# Side-chain swaps in a nanobody against a DUF2097 protein

Target, a DUF2097 domain-containing protein from Methanobacteriaceae: MEKILKMDCDEAISYVKDNVNDYDYLELSYNRVFTPGEVISVETDHLKGKDVCNVMIQVKGDTVRNTILIDLEEVKDDLIEMRHVPKDKEEGILIEIERCEI

Starting nanobody, numbered sequentially: EVQLVESGGGLVQAGGSLRLSCAASGRTSSIKVVGWFRQAPGKERTFVARISLSDDSTYYADSVKGRFTISRDNAKNTVYLQMNSLKPEDTAIYYCAAFVKVGHALLQAYWGQGTQVTVSS

Modelled complex:
Amino acid sequence: MEKILKMDCDEAISYVKDNVNDYDYLELSYNRVFTPGEVISVETDHLKGKDVCNVMIQVKGDTVRNTILIDLEEVKDDLIEMRHVPKDKEEGILIEIERCEI
Amino acid sequence: EVQLVESGGGLVQAGGSLRLSCAASGRTSSIKVVGWFRQAPGKERTFVARISLSDDSTYYADSVKGRFTISRDNAKNTVYLQMNSLKPEDTAIYYCAAFVKVGHALLQAYWGQGTQVTVSS
């Protein structure tokens, strides 16, 4: 049974930073973009007054041409949903992202 | 519009070292990140290392951390992968990828043709 979490955009970024590891499966839905695939890396950093959360994804069903890199902090206001399946689990976590912008 | 040429692969004994080069040409000003990946026969392509061209920050896969170093020349069009303490399981075709901005906060990879690294025991 898939677990459903609800959170705002800042909590969603924190979820990725704290819970998503290399080779987990992650689907990101933001605006008109859907990126289903295997996480290759998650980079978190504090660059002089700005947080960074870079996620590199090999998009599912694709070859090497659709490897993408997304800065989640830059698109956080557009995130509407994520689905995360840890590499050692069979069941996923669906994350519904509620209004973040004020 | 971006072209990448890898070089520096070859046959090396376990414990040895190799230095790979990734030379970029074309619209190189649009490249934000360069990464190295590898693919062993019959396996999926996996991440090795990447470097951001804006601030030289680096990130490594756990399997190579401490053994491999990604760097770039001050000339800005060449990225290197120094591979030390090579193991037979490092045997693969090594690809570099240039990540080019295609949208707000979204980069997409451009791939080279790869260079073979073979580590014998």

All structures and binding effects here are computed rather than measured.

## Trial 1: D55->S + L106->V

Q: How do these swaps affect the starting nanobody?

A: Predicted binding is stronger. In CDR2, S55 grazes target L47 as aspartate did; in CDR3, V106 keeps leucine's packing against target I68 and I70. Binder R50 gains packing against target E43. Shedding a negative charge may suit this acidic target, but neither swap is tested alone. This becomes the parent sequence, the best design so far.

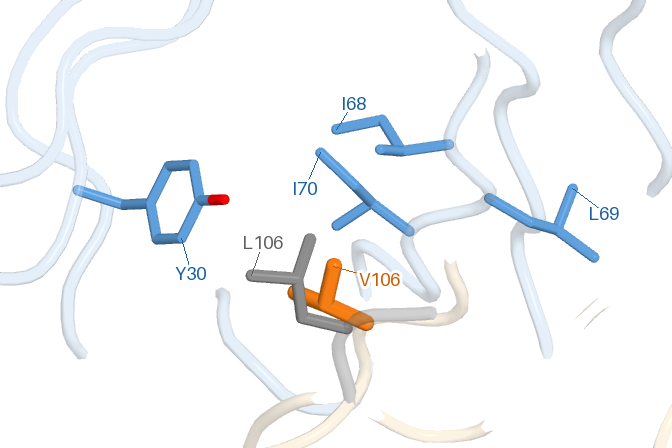
L106->V beside target Y30, I68, L69 and I70, with the old side chain gray, the new orange and target residues blue. These views use one predicted model apiece and draw its polar contacts as dashes; the text goes by what most predictions agree on, which may be fewer bonds.

## Trial 2: R50->E + S55->L + F99->H

Q: What follows from changing CDR2 and CDR3 together?

A: The predicted loss is large, with no reliable binding pose. Binder R50 formed a salt bridge with target E43, which glutamate would likely repel. Polar histidine may also fit poorly where binder F99 met target M56, T67 and L69.

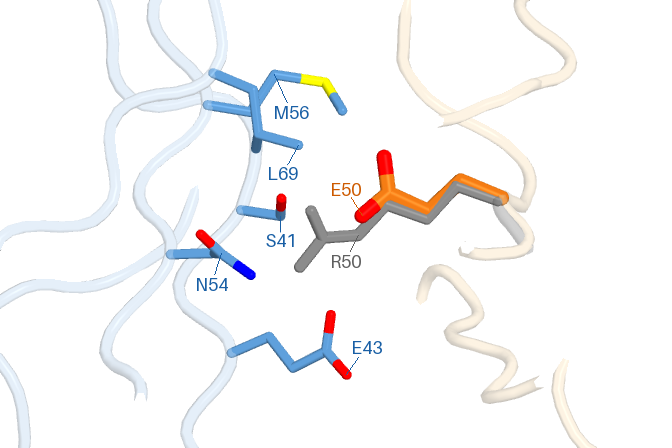
R50->E with target E43, N54 and M56.

## Trial 3: S52->T + A105->G + L107->F

Q: How does this trio compare with the parent sequence?

A: It is expected to be a much stronger binder. Binder T52 hydrogen-bonds to target E43, where serine had no stable contact. G105 keeps its backbone pairing with target D71 and trades packing on target E74 for a hydrogen bond from its backbone. F107 preserves backbone pairing and packing with target L69. The swaps share the credit, and all carry forward.

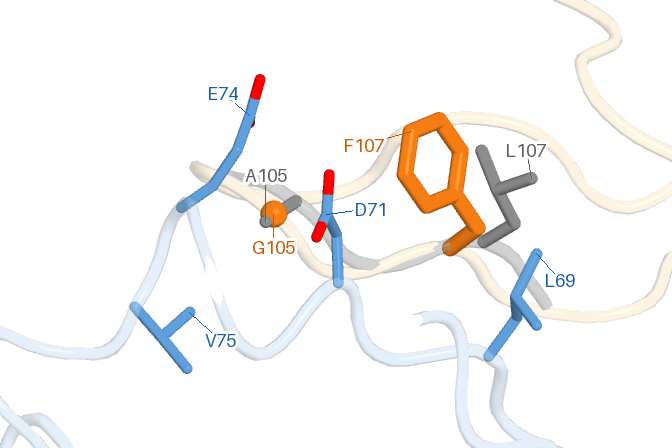
A105->G + L107->F with target L69, D71 and E74.

## Trial 4: V106->I + A109->M

Q: What do larger CDR3 side chains do?

A: They are predicted to impair binding greatly. Binder I106 packs against target Y30 as valine did, but binder positions 109 and 107 lose their backbone hydrogen bonds to target T67 and L69, respectively. The added bulk may disturb this strand-like pairing.

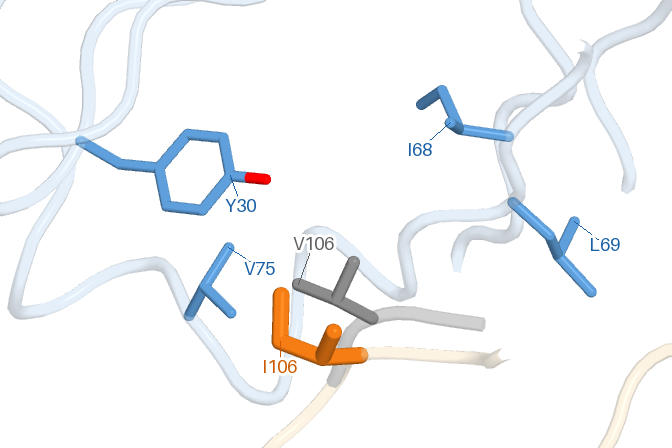
V106->I with target Y30, I68 and L69.

## Trial 5: F99->L

Q: What happens when leucine replaces this CDR3 ring?

A: The swap is predicted to improve binding. Leucine retains contact with target M56, T67 and L69 and adds target I68, which binder Q108 now also touches. A smaller, branched hydrophobe seems to fit this patch more snugly. L99 joins the parent sequence.

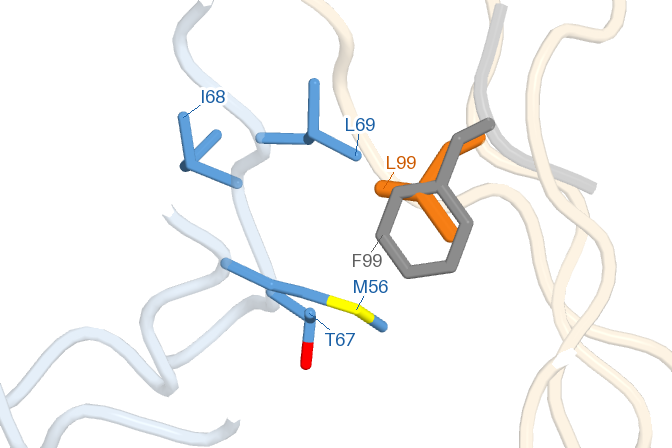
F99->L with target M56, T67, I68 and L69.

## Trial 6: S54->K + S57->A + G105->I

Q: How does the nanobody respond to these swaps?

A: Predicted binding is far weaker, and no convincing complex emerges. Binder S54 only brushed target L47, but alanine cannot reproduce the hydrogen bond from binder S57 to target E43. Isoleucine may also crowd the backbone pairing with target D71.

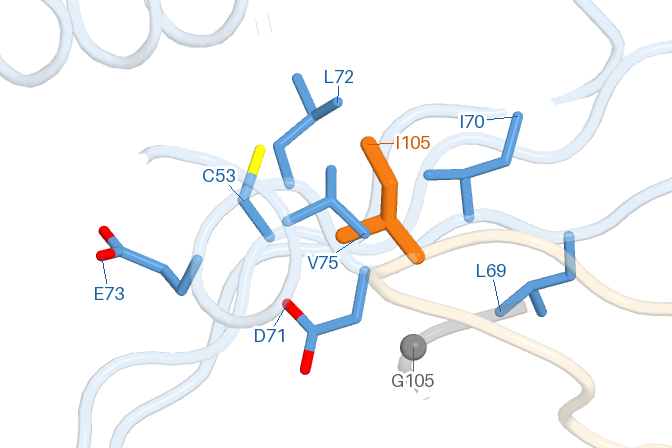
G105->I with target I70, D71 and V75.

## Trial 7: S57->Q + Y59->P + G105->T

Q: What does this combination do?

A: It brings a large predicted loss and an uncertain pose. Binder Y59 hydrogen-bonded to target D22 and rested on target S41; proline lacks both its hydroxyl and its ring's reach. The other swaps alter residues bonded to target E43 and D71, so the cause is unresolved.

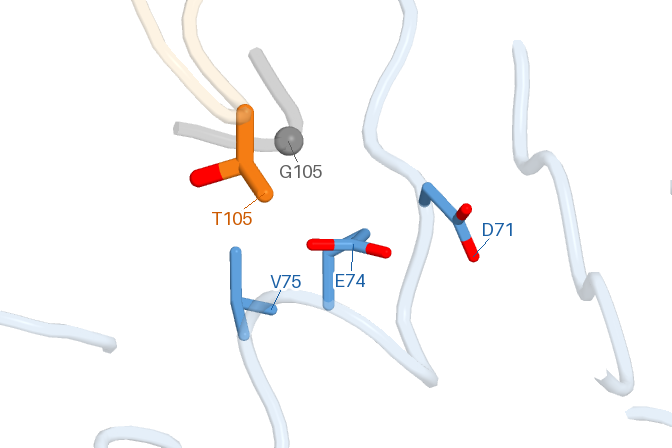
G105->T with target D71, E74 and V75.

## Trial 8: S55->N

Q: What does an amide do at this CDR2 position?

A: The variant is expected to be a much weaker binder. Serine skimmed target E43 and D45, whereas asparagine skims target K48. The nanobody shifts, and its K32 and V33 leave target L69. Such faint contacts at position 55 do not explain the effect.

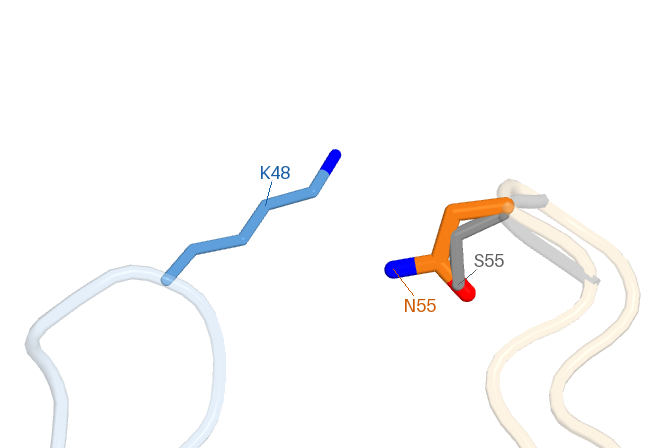
S55->N with target K48.

## Trial 9: S54->N + S57->G

Q: How does replacing these CDR2 serines turn out?

A: Predicted binding is much weaker. Neither new residue holds a steady contact, and the hydrogen bond from position 57 to target E43 disappears. The nanobody moves, losing packing on target L69 and I40, perhaps because that bond helped locate it.

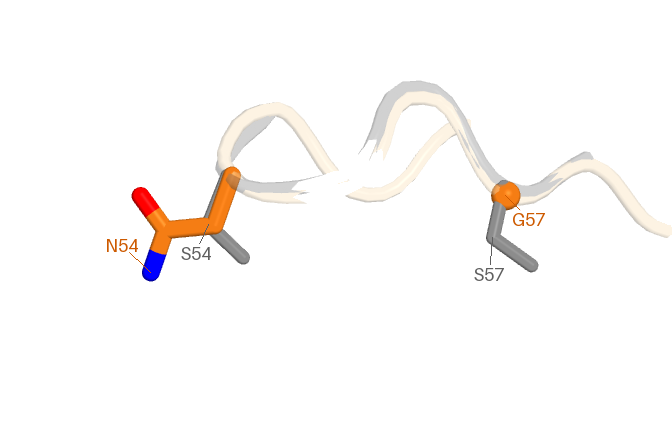
Close-up of S54->N + S57->G.

## Trial 10: R50->Y

Q: What is the effect of tyrosine in place of arginine?

A: It is predicted to impair binding severely. Tyrosine packs against target E43 and N54 and hydrogen-bonds to the latter, but gives up arginine's salt bridge to E43 and packing on target M56. The pose changes, and binder T52 also loses its bond to E43. Neutral contacts apparently cannot replace the charge pair.

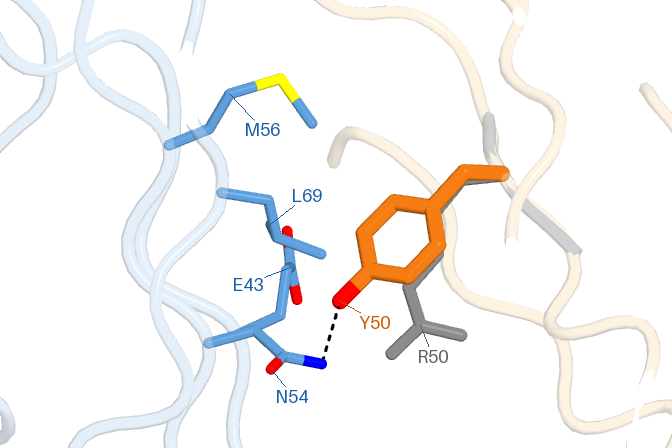
R50->Y with target E43, N54 and M56.

## Trial 11: T52->R

Q: What does another CDR2 arginine do?

A: The result is a large predicted loss, without a dependable pose. Threonine hydrogen-bonded to target E43. Arginine offers a complementary charge, but is probably too long for a site suited to a short hydroxyl side chain.

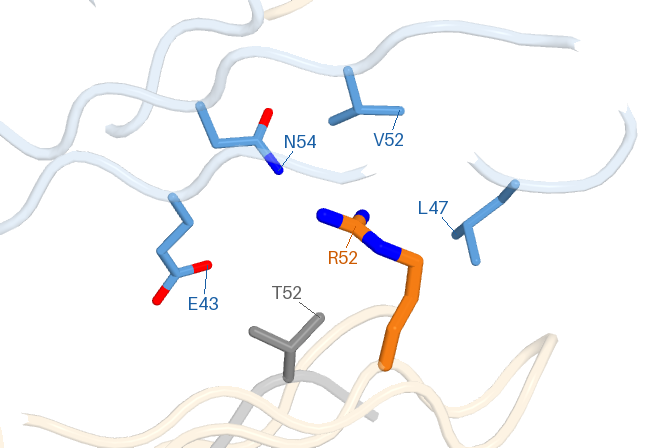
T52->R with target E43, L47 and N54.

## Trial 12: S57->N + G105->A

Q: How do these modest size increases fare?

A: They are predicted to impair binding sharply, leaving the pose unresolved. Asparagine may not match serine's bond to target E43. Alanine at 105 paired with target D71 in the starting design, which casts some suspicion on position 57, though neither swap is isolated.

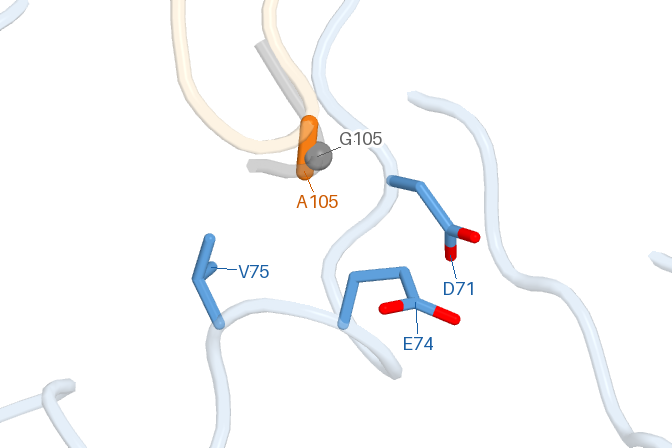
G105->A with target D71, E74 and V75.

## Trial 13: R50->H + S57->N + G105->Y

Q: What comes of these three swaps?

A: Expected binding is far weaker, with no trustworthy placement. Histidine is shorter than arginine and mostly neutral, so it is unlikely to sustain the salt bridge to target E43. Serine's hydroxyl goes too, and tyrosine adds bulk near target D71.

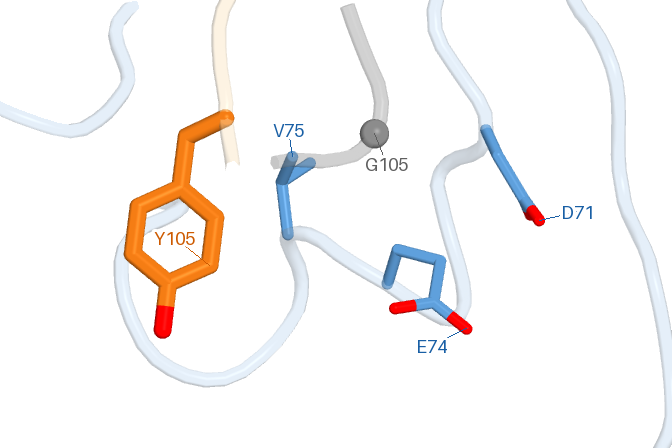
G105->Y with target D71, E74 and V75.

## Trial 14: G105->V

Q: What does valine alone do here?

A: It causes a large predicted loss, and the model finds no firm pose. Glycine's backbone paired with target D71. This single swap suggests that a branched side chain blocks the close approach or the loop shape that pairing requires.

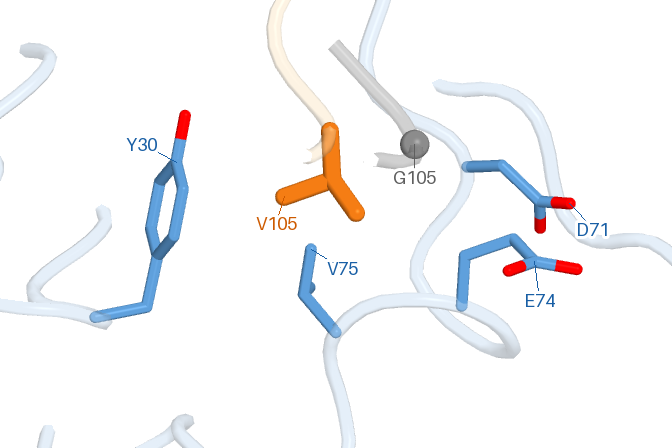
G105->V with target Y30, D71, E74 and V75.

## Trial 15: K32->R + S57->F + F107->N

Q: What happens with a swap in each CDR?

A: The design is expected to be a far weaker binder, with no settled pose. Binder K32 and F107 both packed against target L69, a hydrophobic partner ill suited to asparagine. Phenylalanine at 57 also cannot hydrogen-bond to target E43. Individual contributions remain unknown.

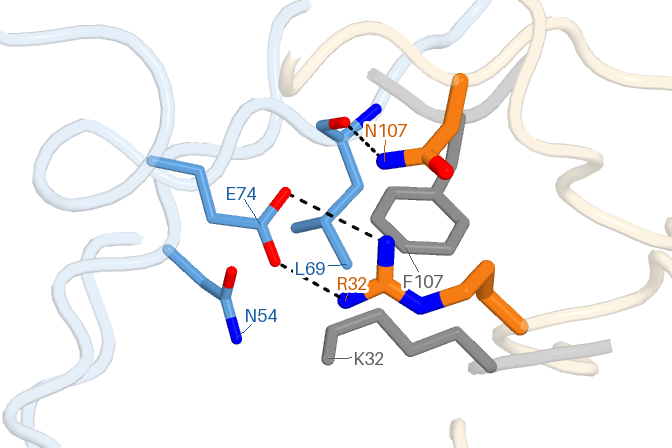
F107->N + K32->R with target N54, L69 and E74.

## Trial 16: S57->D

Q: How does aspartate compare with serine?

A: Predicted binding is much weaker. The hydrogen bond to target E43 gives way to a glancing contact with target K48, and the displaced nanobody loses packing on target L69 and T67. Replacing a hydrogen-bond donor with a negative charge probably repels E43.

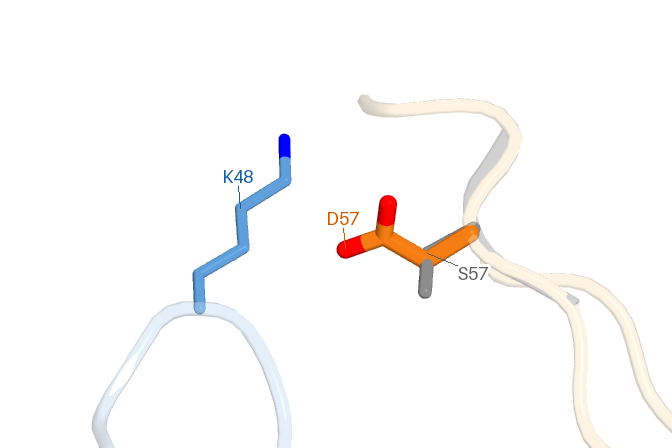
S57->D with target K48.

## Trial 17: V33->M + L99->F

Q: What do these larger hydrophobes do?

A: Predicted binding is weaker. In CDR1, M33 touches target L69 as valine did. Binder positions 99 and 108 both lose target I68, reversing the contacts gained in trial 5. That points to phenylalanine, though methionine may contribute.

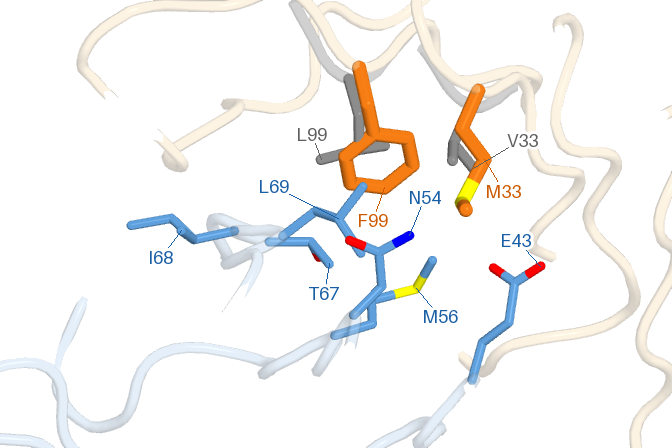
L99->F + V33->M with target M56, T67, I68 and L69.

## Trial 18: S55->Q + Y59->H + G105->P

Q: How does this set affect the parent sequence?

A: There is a large predicted loss and no credible pose. Proline lacks a backbone amide hydrogen and restricts the loop, which could disrupt pairing with target D71. Histidine may fall short of target D22, while position 55 had only marginal contacts.

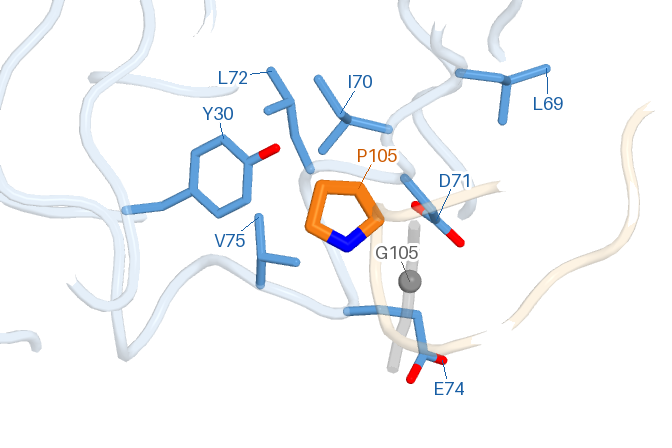
G105->P with target I70, D71 and E74.

## What the target wants from a binder

The best design comes from trial 5 and carries S52->T + D55->S + F99->L + A105->G + L106->V + L107->F. Its predicted binding is much stronger than the starting nanobody's, and its modelled interface is confident.

Final sequence: EVQLVESGGGLVQAGGSLRLSCAASGRTSSIKVVGWFRQAPGKERTFVARITLSSDSTYYADSVKGRFTISRDNAKNTVYLQMNSLKPEDTAIYYCAALVKVGHGVFQAYWGQGTQVTVSS

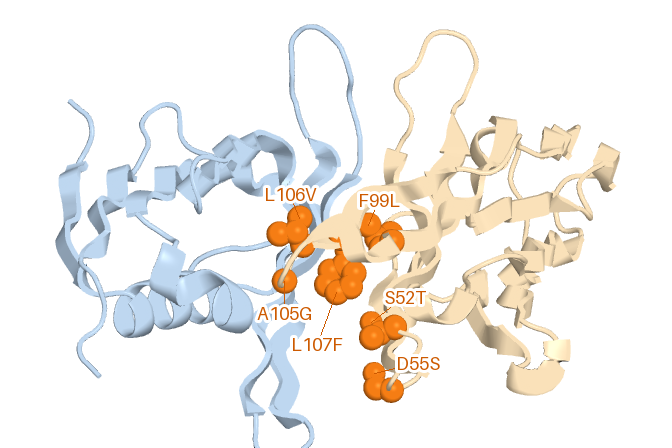
The final complex, with the target pale blue, the binder pale orange and side chains that differ from the start as orange spheres.

The predictions favor a CDR3 that lies along the target's strand, with binder G105, F107 and A109 pairing backbone to backbone with target D71, L69 and T67. Glycine is favored at 105, and compact residues at 106 and 109. Leucine at binder position 99 suits target M56, T67, I68 and L69, while binder V33 and framework F37 and F47 cover target L69, M56 and I40 between them.

In CDR2, they favor surrounding target E43 with a positive charge at 50 and short hydroxyl side chains at 52 and 57, keeping serine at 55 and tyrosine at 59, the latter reaching target D22. They argue against acidic residues facing E43, a long side chain at 52, branching at 105 and added bulk that disturbs CDR3's backbone pairing.